The helical face of phosphoglycerate mutase and a nanobody that covers it

The surface covered by the binder is a patch of helices and neighbouring loops on phosphoglycerate mutase from Truepera radiovictrix, an enzyme of sugar metabolism. The patch mixes greasy side chains with charged ones, mostly arginines and glutamates. The binder is a nanobody, a single antibody domain that makes contact through three loops (CDR1 to CDR3) and some of its framework. Residues are numbered sequentially along each chain, not by an antibody scheme.

Target sequence: MASLELWLVCHGETPWSREGRAQGQSDPPLSELGVRQAELLGRRLASTPFDEVYASDLARARYTARLALPAAEIKLDARLREMHFGAWEGKVWSSLEEDDRRALERWRQDPYRCRAPGGESYEDVLKRVSAWLTELPPSGRVIAFTHGGAVRCALYRFTGLPQGASWRFQIDTGSVTRLVIGPGGTVVSAVNDTAHLR

Starting nanobody sequence: DVQLVESGGGLVQPGGSLRLSCAASGDTFNIIAMGWYRQAPGKQRELVATIERDGSTIYADSVKGRFTISRDNAKNTVYLQMNSLRPEDTAVYYCNAEDIGSGGRAKQYWGQGTLVTVSS

Co-folded model of the target and the binder:
Amino acid sequence: MASLELWLVCHGETPWSREGRAQGQSDPPLSELGVRQAELLGRRLASTPFDEVYASDLARARYTARLALPAAEIKLDARLREMHFGAWEGKVWSSLEEDDRRALERWRQDPYRCRAPGGESYEDVLKRVSAWLTELPPSGRVIAFTHGGAVRCALYRFTGLPQGASWRFQIDTGSVTRLVIGPGGTVVSAVNDTAHLR
Amino acid sequence: DVQLVESGGGLVQPGGSLRLSCAASGDTFNIIAMGWYRQAPGKQRELVATIERDGSTIYADSVKGRFTISRDNAKNTVYLQMNSLRPEDTAVYYCNAEDIGSGGRAKQYWGQGTLVTVSS
């Protein structure tokens, strides 16, 4: 029976990653390291054909895709964006004022149900990522350039793990996570693979 | 439809400079980014530099510090100033424009390419 091989890439590093700033749907560009990560990923991908190439329309994901697969036609899809962090966007996580710090602590207890102030929850992200997943072909090889939150939502959707468990996966910038989705179920064949980044 | 016309390629000695330009015409209202890609003989096309409508820029690691992309929004024209050219910069340079059409799906437009040869 035919299966879908799904490759999920977390975008390359940005200055906000390095500064520890909340970056959801704010649109910081790739850092120099992020560009290098995307180019190293491109070398890994050079021998792998993909039937379809998707990316979040946020710059950090879009340019990771363009640097890694410069010849590919890339289908931009806003459903692949990171969680909208609302009032937290752009703030340094370690320097939040008291009200925001308490809200963050509540959110960390249940990031799927709790929304960022004026933003999303990971349940909201899961809904839009799942809608995108239902539109994928039933077989072939697809790659999507996205964000850590979306990768975790895909892992949650296909593994049957409790909602909070998806936070136990480390998803580094420039990493590859792979799923094989078929009629007999889904196999997670790689999580957070960074071998190309050395 | 968007048409892209490049100019400024040619033969130059190592250490020299060239300035490429690319003019966009047609239905340019929704162009969100313009840039340059290149393809050397026997190699895959690679991104060189892009500039967003808001002026944000991305450069490939191999050209950072030597190449500068700029944009004249009034003329829908993008420029690539290439300094300190090296033989490995020899390639066909393609102008690219990205347009966000309805439904959030991007279209890419490509120029015909302009040859840059860096040779002693």

Both the structures and the effects of each sequence change were computed, the latter inferred from how a structure prediction model judged the interface; nothing was measured.

In the starting model, the binder's Glu52 and Glu98 formed salt bridges with target Arg62, and Glu98 also reached target Arg66. Binder Thr50, Glu52 and Ile58 gathered around target Tyr63. On the framework, binder Asp61 paired with target Arg36 and Lys64 with target Glu32. Binder Ala106, in CDR3, lay against target Leu76.

1. The first variant carried I58L in CDR2 and G101S in CDR3. It was predicted to show improved binding to the target, and it became the parent sequence. Ile58 had touched only target Tyr63; Leu58 also reached Val35 and Leu67. That wider greasy contact probably helped. Residue 101 had no steady contact before or after, so its share is unknown.

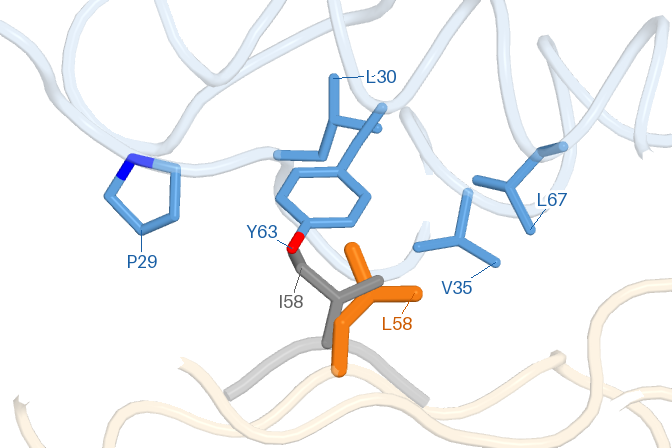
Close-up of I58L with target residues Val35, Tyr63 and Leu67 among those drawn; the old side chain is gray, the new one orange and the target blue. Here and below, any dashes link polar atoms that lie close in one sampled model; the text goes by what most predictions agree on, which may be fewer bonds.

2. The next variant combined A33W in CDR1, Y59W in CDR2 and A106Y in CDR3. Predicted affinity went down sharply, and the parent sequence stayed as it was. Ala33 and Tyr59 had only grazed target Tyr63 and Val35, while Ala106 rested on Leu76. The model could not place this variant reliably, so its new contacts can't be read. Three bulkier aromatic side chains may have been too much for the space available, though which one mattered is unresolved.

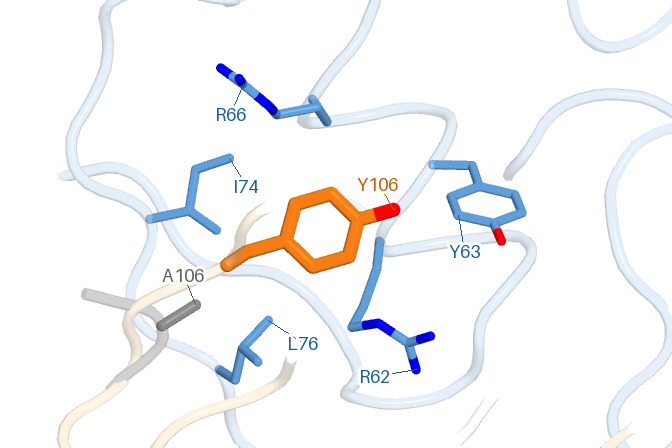
Close-up of A106Y, with target residues Arg66 and Leu76 among those drawn.

3. Then came M34L in CDR1 with A106G and K107T in CDR3. This variant was classed, by prediction, as strongly affinity-enhancing, and it was carried forward. Residues 34 and 107 had no steady target contact in either version. Gly106 kept only a light touch on target Leu76, less than Ala106 had. Elsewhere, binder Leu47 gained contact with target Tyr63, and Leu58 with Leu30. These small gains hardly account for so large an effect, and the three substitutions weren't separated.

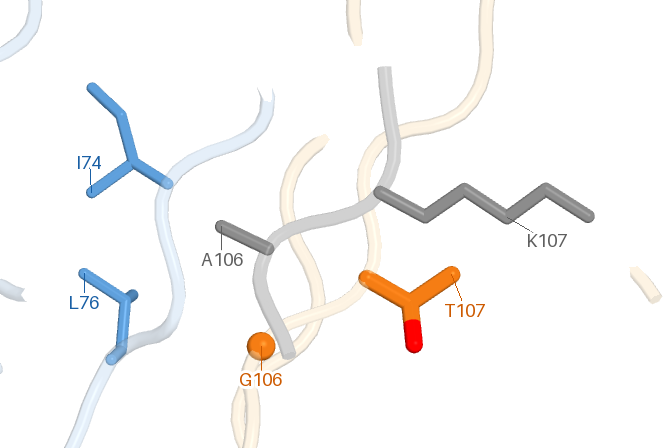
Close-up of A106G and K107T, with target residues Ile74 and Leu76.

4. L58P in CDR2 and G106D in CDR3 were tried together. They yielded a binder predicted to grip the target far less firmly than the parent sequence, which was kept. Leu58 had been resting on target Leu30, Val35 and Tyr63. Proline is smaller and stiffens the backbone, and aspartate brings a charge next to greasy Leu76; either could have hurt. The model offered no dependable placement to check this against.

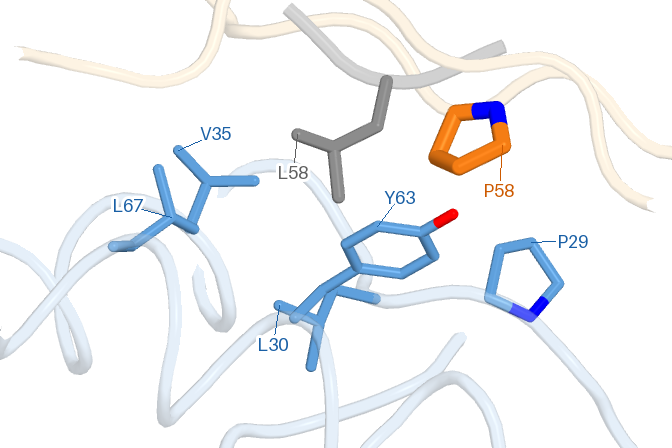
Close-up of L58P, with target residues Leu30, Val35 and Tyr63 among those drawn.

5. The fifth variant carried Y59M in CDR2 and D99R in CDR3. It was predicted to show improved binding, and it became the parent sequence. Met59 brushed target Val35 just as Tyr59 had, and residue 99 had no steady contact either way. The backbone of binder Gly103 gained a hydrogen bond with the backbone of target Ala78, but the Asp61 salt bridge to Arg36 and the Leu47 contact with Tyr63 disappeared. The contacts don't clearly explain the gain.

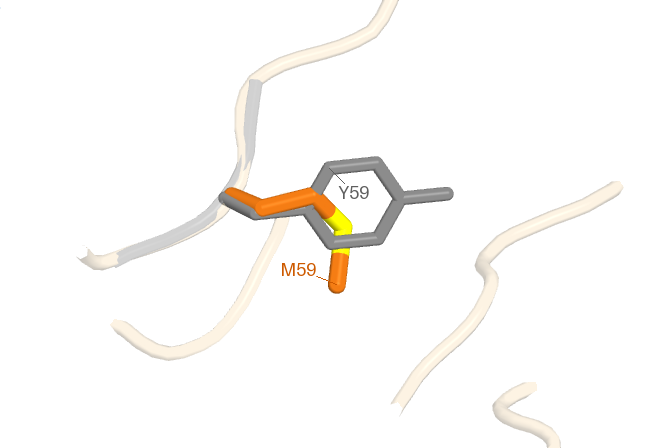
Close-up of Y59M, where no target residue is close enough to be drawn.

6. Next were I32N in CDR1, and E52D and M59Y in CDR2, the last restoring the original tyrosine. Predicted affinity went up, and all three substitutions were carried forward. Asp52 kept what Glu52 had: the salt bridge with target Arg62, and the hydrogen bond and packing with Tyr63. It no longer sat near target Asp27, a like charge, and that relief may have helped. Asn32 gave up a faint touch on Arg62, and Tyr59 still only grazed Val35.

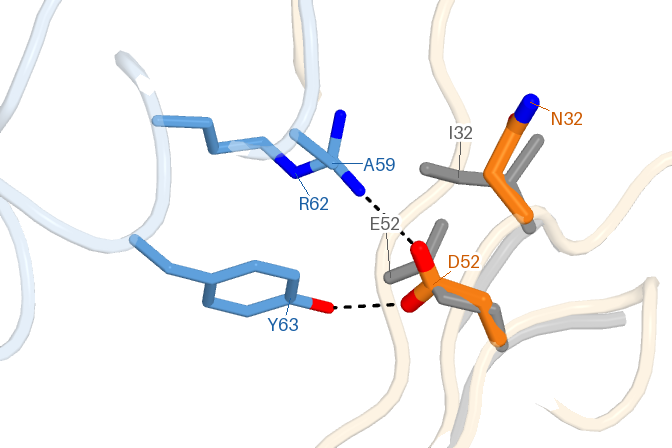
Close-up of E52D and I32N, with target residues Ala59, Arg62 and Tyr63.

7. This variant joined L58K in CDR2 with I100L and R105Q in CDR3. It was classed, by prediction, as strongly affinity-reducing, so the parent sequence stood. Leu58 had nestled among target Leu30, Val35, Tyr63 and Leu67, where a charged lysine is a poor match. Arg105 had paired with target Asp77, and neutral glutamine can't form that salt bridge. Ile100 had touched Asp57, Arg62 and Leu76. With no trustworthy pose, the blame can't be divided.

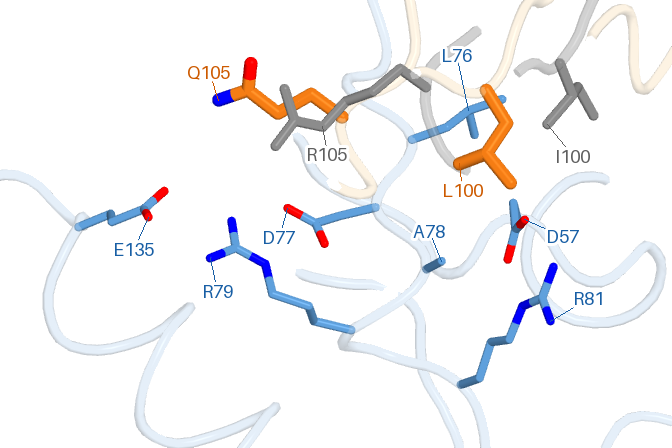
Close-up of I100L and R105Q, with target residues Asp57, Leu76 and Asp77 among those drawn.

8. D52I in CDR2 was paired with G103Y in CDR3. Compared with the parent sequence, which was retained, the resulting binder was predicted to hold the target far less firmly. Isoleucine has no charge with which to answer target Arg62, a likely cost. Gly103 had shared a backbone hydrogen bond with target Ala78, and a large tyrosine there may have crowded it. The variant's own position was too uncertain to tell.

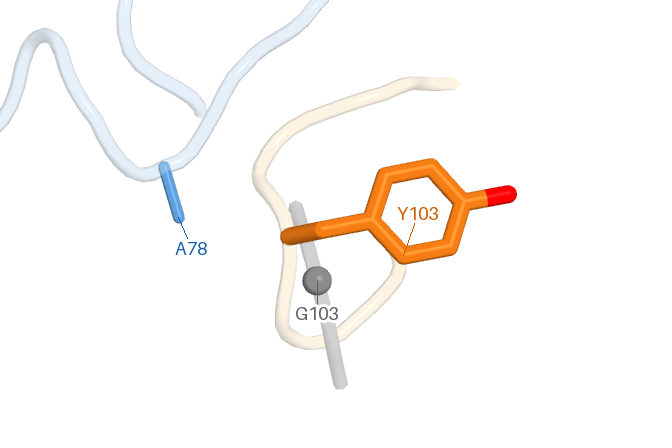
Close-up of G103Y, with the variant laid onto the earlier design's pose and target residue Ala78 drawn.

9. The substitutions here were D52T in CDR2, and I100F and G104A in CDR3. The variant was predicted to show reduced binding, and the parent sequence was kept. The model moved the binder to a different place: Thr52 only skimmed target Arg18 and Glu19, Phe100 lay against Ser17 and Thr173, and Ala104 met Trp167. The Asp52 salt bridge to Arg62 and the backbone hydrogen bond from Gly104 to Asp77 were gone. Losing the charge at 52 probably contributed, but the shift can't be pinned on one substitution.

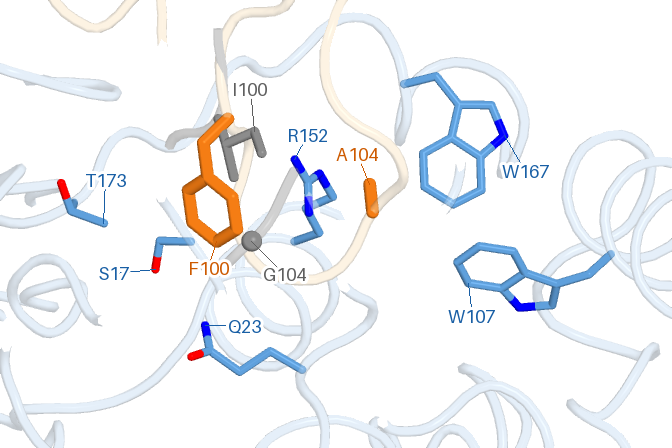
Close-up of I100F and G104A, with the old binder laid onto the new pose and target residues Ser17, Trp167 and Thr173 among those drawn.

10. Three CDR2 substitutions came together: D52E, L58G and Y59S. Predicted affinity went down sharply, and none was carried forward. Glu52 kept its contacts with target Arg62 and Tyr63 but again sat near Asp27. Gly58 has no side chain, and every contact Leu58 had made was lost, which is the likeliest reason. Ser59 still just grazed Val35.

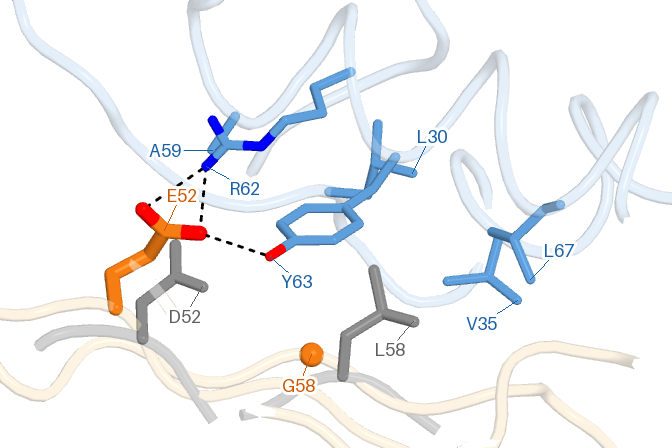
Close-up of D52E and L58G, with target residues Leu30, Val35, Arg62 and Tyr63 among those drawn.

11. D52E returned, this time with R105I in CDR3. The variant was classed, by prediction, as strongly affinity-reducing, and the parent sequence remained. Arg105 had formed a salt bridge with target Asp77, although it also lay near Arg79, a like charge. Isoleucine can't replace that pairing, which may explain part of the loss. The pose was too doubtful to show what Glu52 did.

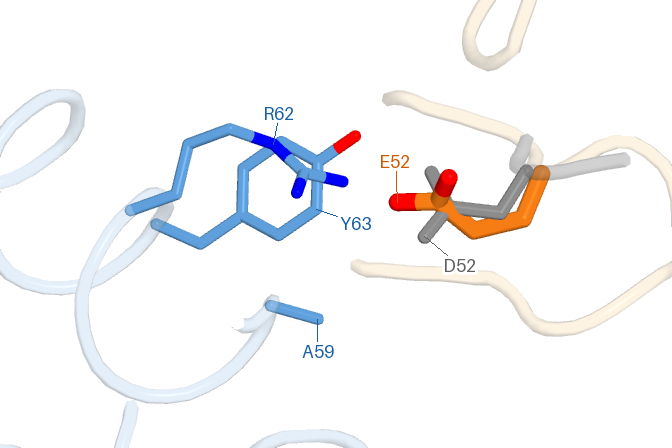
Close-up of D52E, with the variant laid onto the earlier design's pose and target residues Ala59, Arg62 and Tyr63.

12. Y59Q in CDR2 was combined with I100P in CDR3. The product was predicted to grip the target much less firmly than the parent sequence, which was kept. Tyr59 had made only slight contact with Val35, whereas Ile100 had packed against target Asp57, Arg62 and Leu76. Proline's rigidity may have disturbed the loop, but no reliable pose emerged to confirm it.

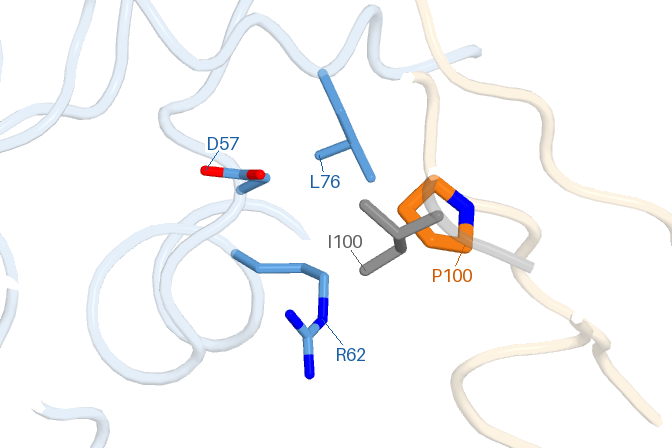
Close-up of I100P, with target residues Asp57, Arg62 and Leu76.

13. D52S in CDR2 was tested with G103R in CDR3. The variant was predicted to show reduced binding, and the parent sequence stayed. Ser52 made no steady contact, so the salt bridge to target Arg62 and the contacts with Tyr63 were lost; serine is short and uncharged, a plausible cause. Arg103 only skimmed Ala78, without the backbone hydrogen bond Gly103 had made.

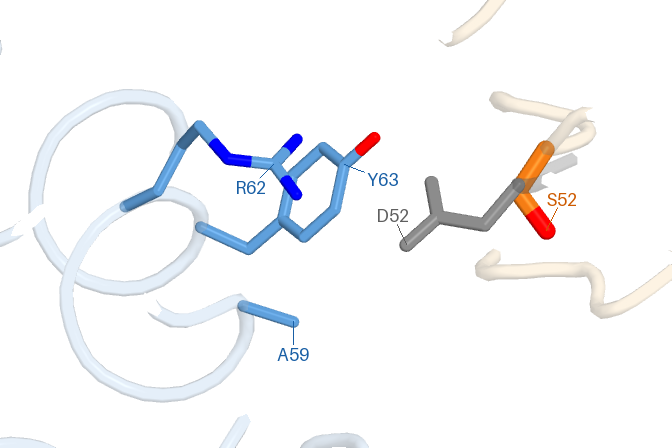
Close-up of D52S, with target residues Ala59, Arg62 and Tyr63.

14. Y59L in CDR2 was joined by G106V and Q108W in CDR3. Predicted affinity went down sharply, and nothing was carried forward. Gln108 had packed on target Arg66, while Gly106 had come only lightly near Leu76. Both CDR3 replacements were bulkier, and crowding is a reasonable guess, but the model settled on no dependable arrangement.

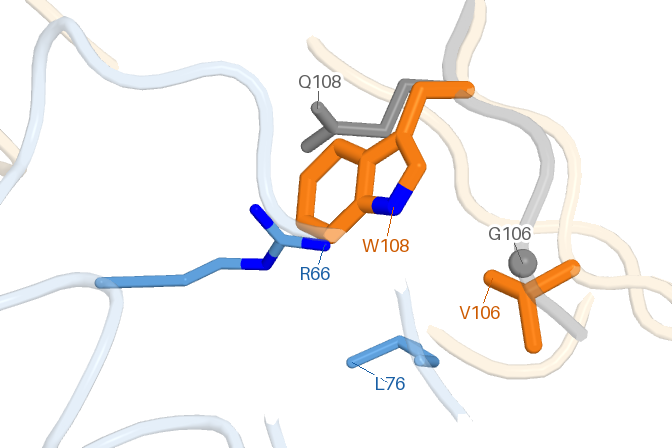
Close-up of Q108W and G106V, with the variant laid onto the earlier design's pose and target residues Arg66 and Leu76.

15. N32Y in CDR1 came with G106A in CDR3, the latter restoring the starting residue. This variant was classed, by prediction, as strongly affinity-reducing, so the parent sequence held. Yet Tyr32 gained a hydrogen bond and packing with target Arg62, and Ala106 gained packing on Leu76 and a backbone hydrogen bond with Ile74. Meanwhile, Gly103 and Gly104 lost their backbone hydrogen bonds to Ala78 and Asp77. Those losses may have outweighed the gains.

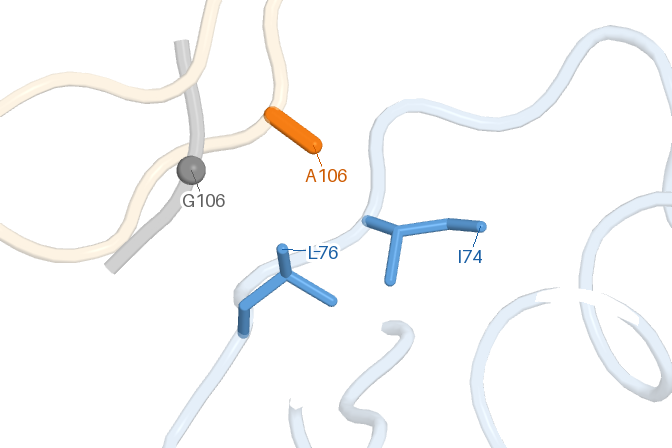
Close-up of G106A, with target residues Ile74 and Leu76.

16. The last variant carried D52P in CDR2, with E98Y and G103N in CDR3. It was predicted to hold the target far less firmly than the parent sequence, which therefore stood. Asp52 and Glu98 had both formed salt bridges with target Arg62, and Glu98 another with Arg66. Proline and tyrosine carry no charge to replace them, a likely cause, though the pose was unreliable and Gly103 had changed too.

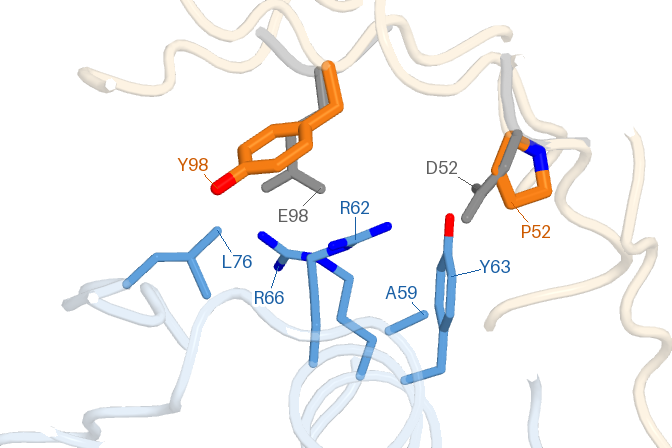
Close-up of E98Y and D52P, with the variant laid onto the earlier design's pose and target residues Arg62, Tyr63 and Arg66 among those drawn.

The overall best was therefore the variant from trial 6, predicted to bind far better than the starting nanobody. It differed by I32N, M34L, E52D, I58L, D99R, G101S, A106G and K107T.

Final nanobody sequence: DVQLVESGGGLVQPGGSLRLSCAASGDTFNINALGWYRQAPGKQRELVATIDRDGSTLYADSVKGRFTISRDNAKNTVYLQMNSLRPEDTAVYYCNAERISSGGRGTQYWGQGTLVTVSS

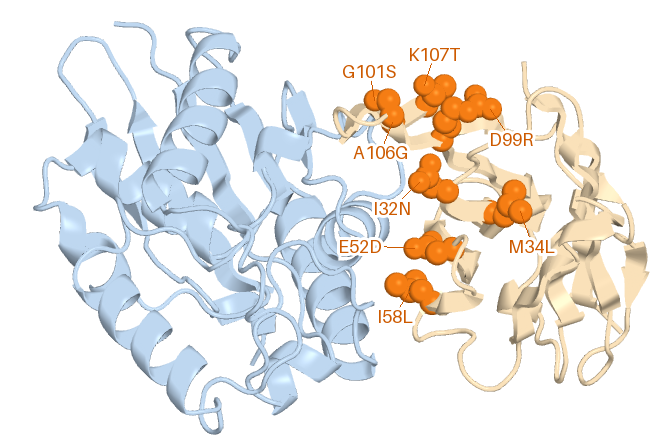
The whole final complex, with the target pale blue, the binder pale orange and the side chains that differ from the start shown as orange spheres.

What, then, does this target want from a binder? Every variant changed at least two residues, so these are leanings of the predictions, not isolated effects.

The predictions favor acidic side chains facing target Arg62 and Arg66. At binder position 52, aspartate did best; threonine, serine, isoleucine and proline all appeared in weaker variants, as did a return to glutamate. Glu98 belongs to the same charged cluster, though it was replaced only once. They also favor a greasy, branched side chain at position 58, among Leu30, Val35, Tyr63 and Leu67: leucine appeared in a better variant, while proline, lysine and glycine appeared in much weaker ones.

In CDR3, the safer course is to keep Ile100, to keep Arg105 opposite target Asp77, and to keep glycines at 103 and 104, where the backbone meets the target. Glycine also looks preferable at 106, since alanine, valine, aspartate and tyrosine all accompanied large predicted losses. Position 59 is less clear: both methionine and tyrosine appeared in improved variants. The things to avoid are uncharged residues facing the arginines, charged or missing side chains in the greasy pocket, and bulk in the glycine-rich part of CDR3.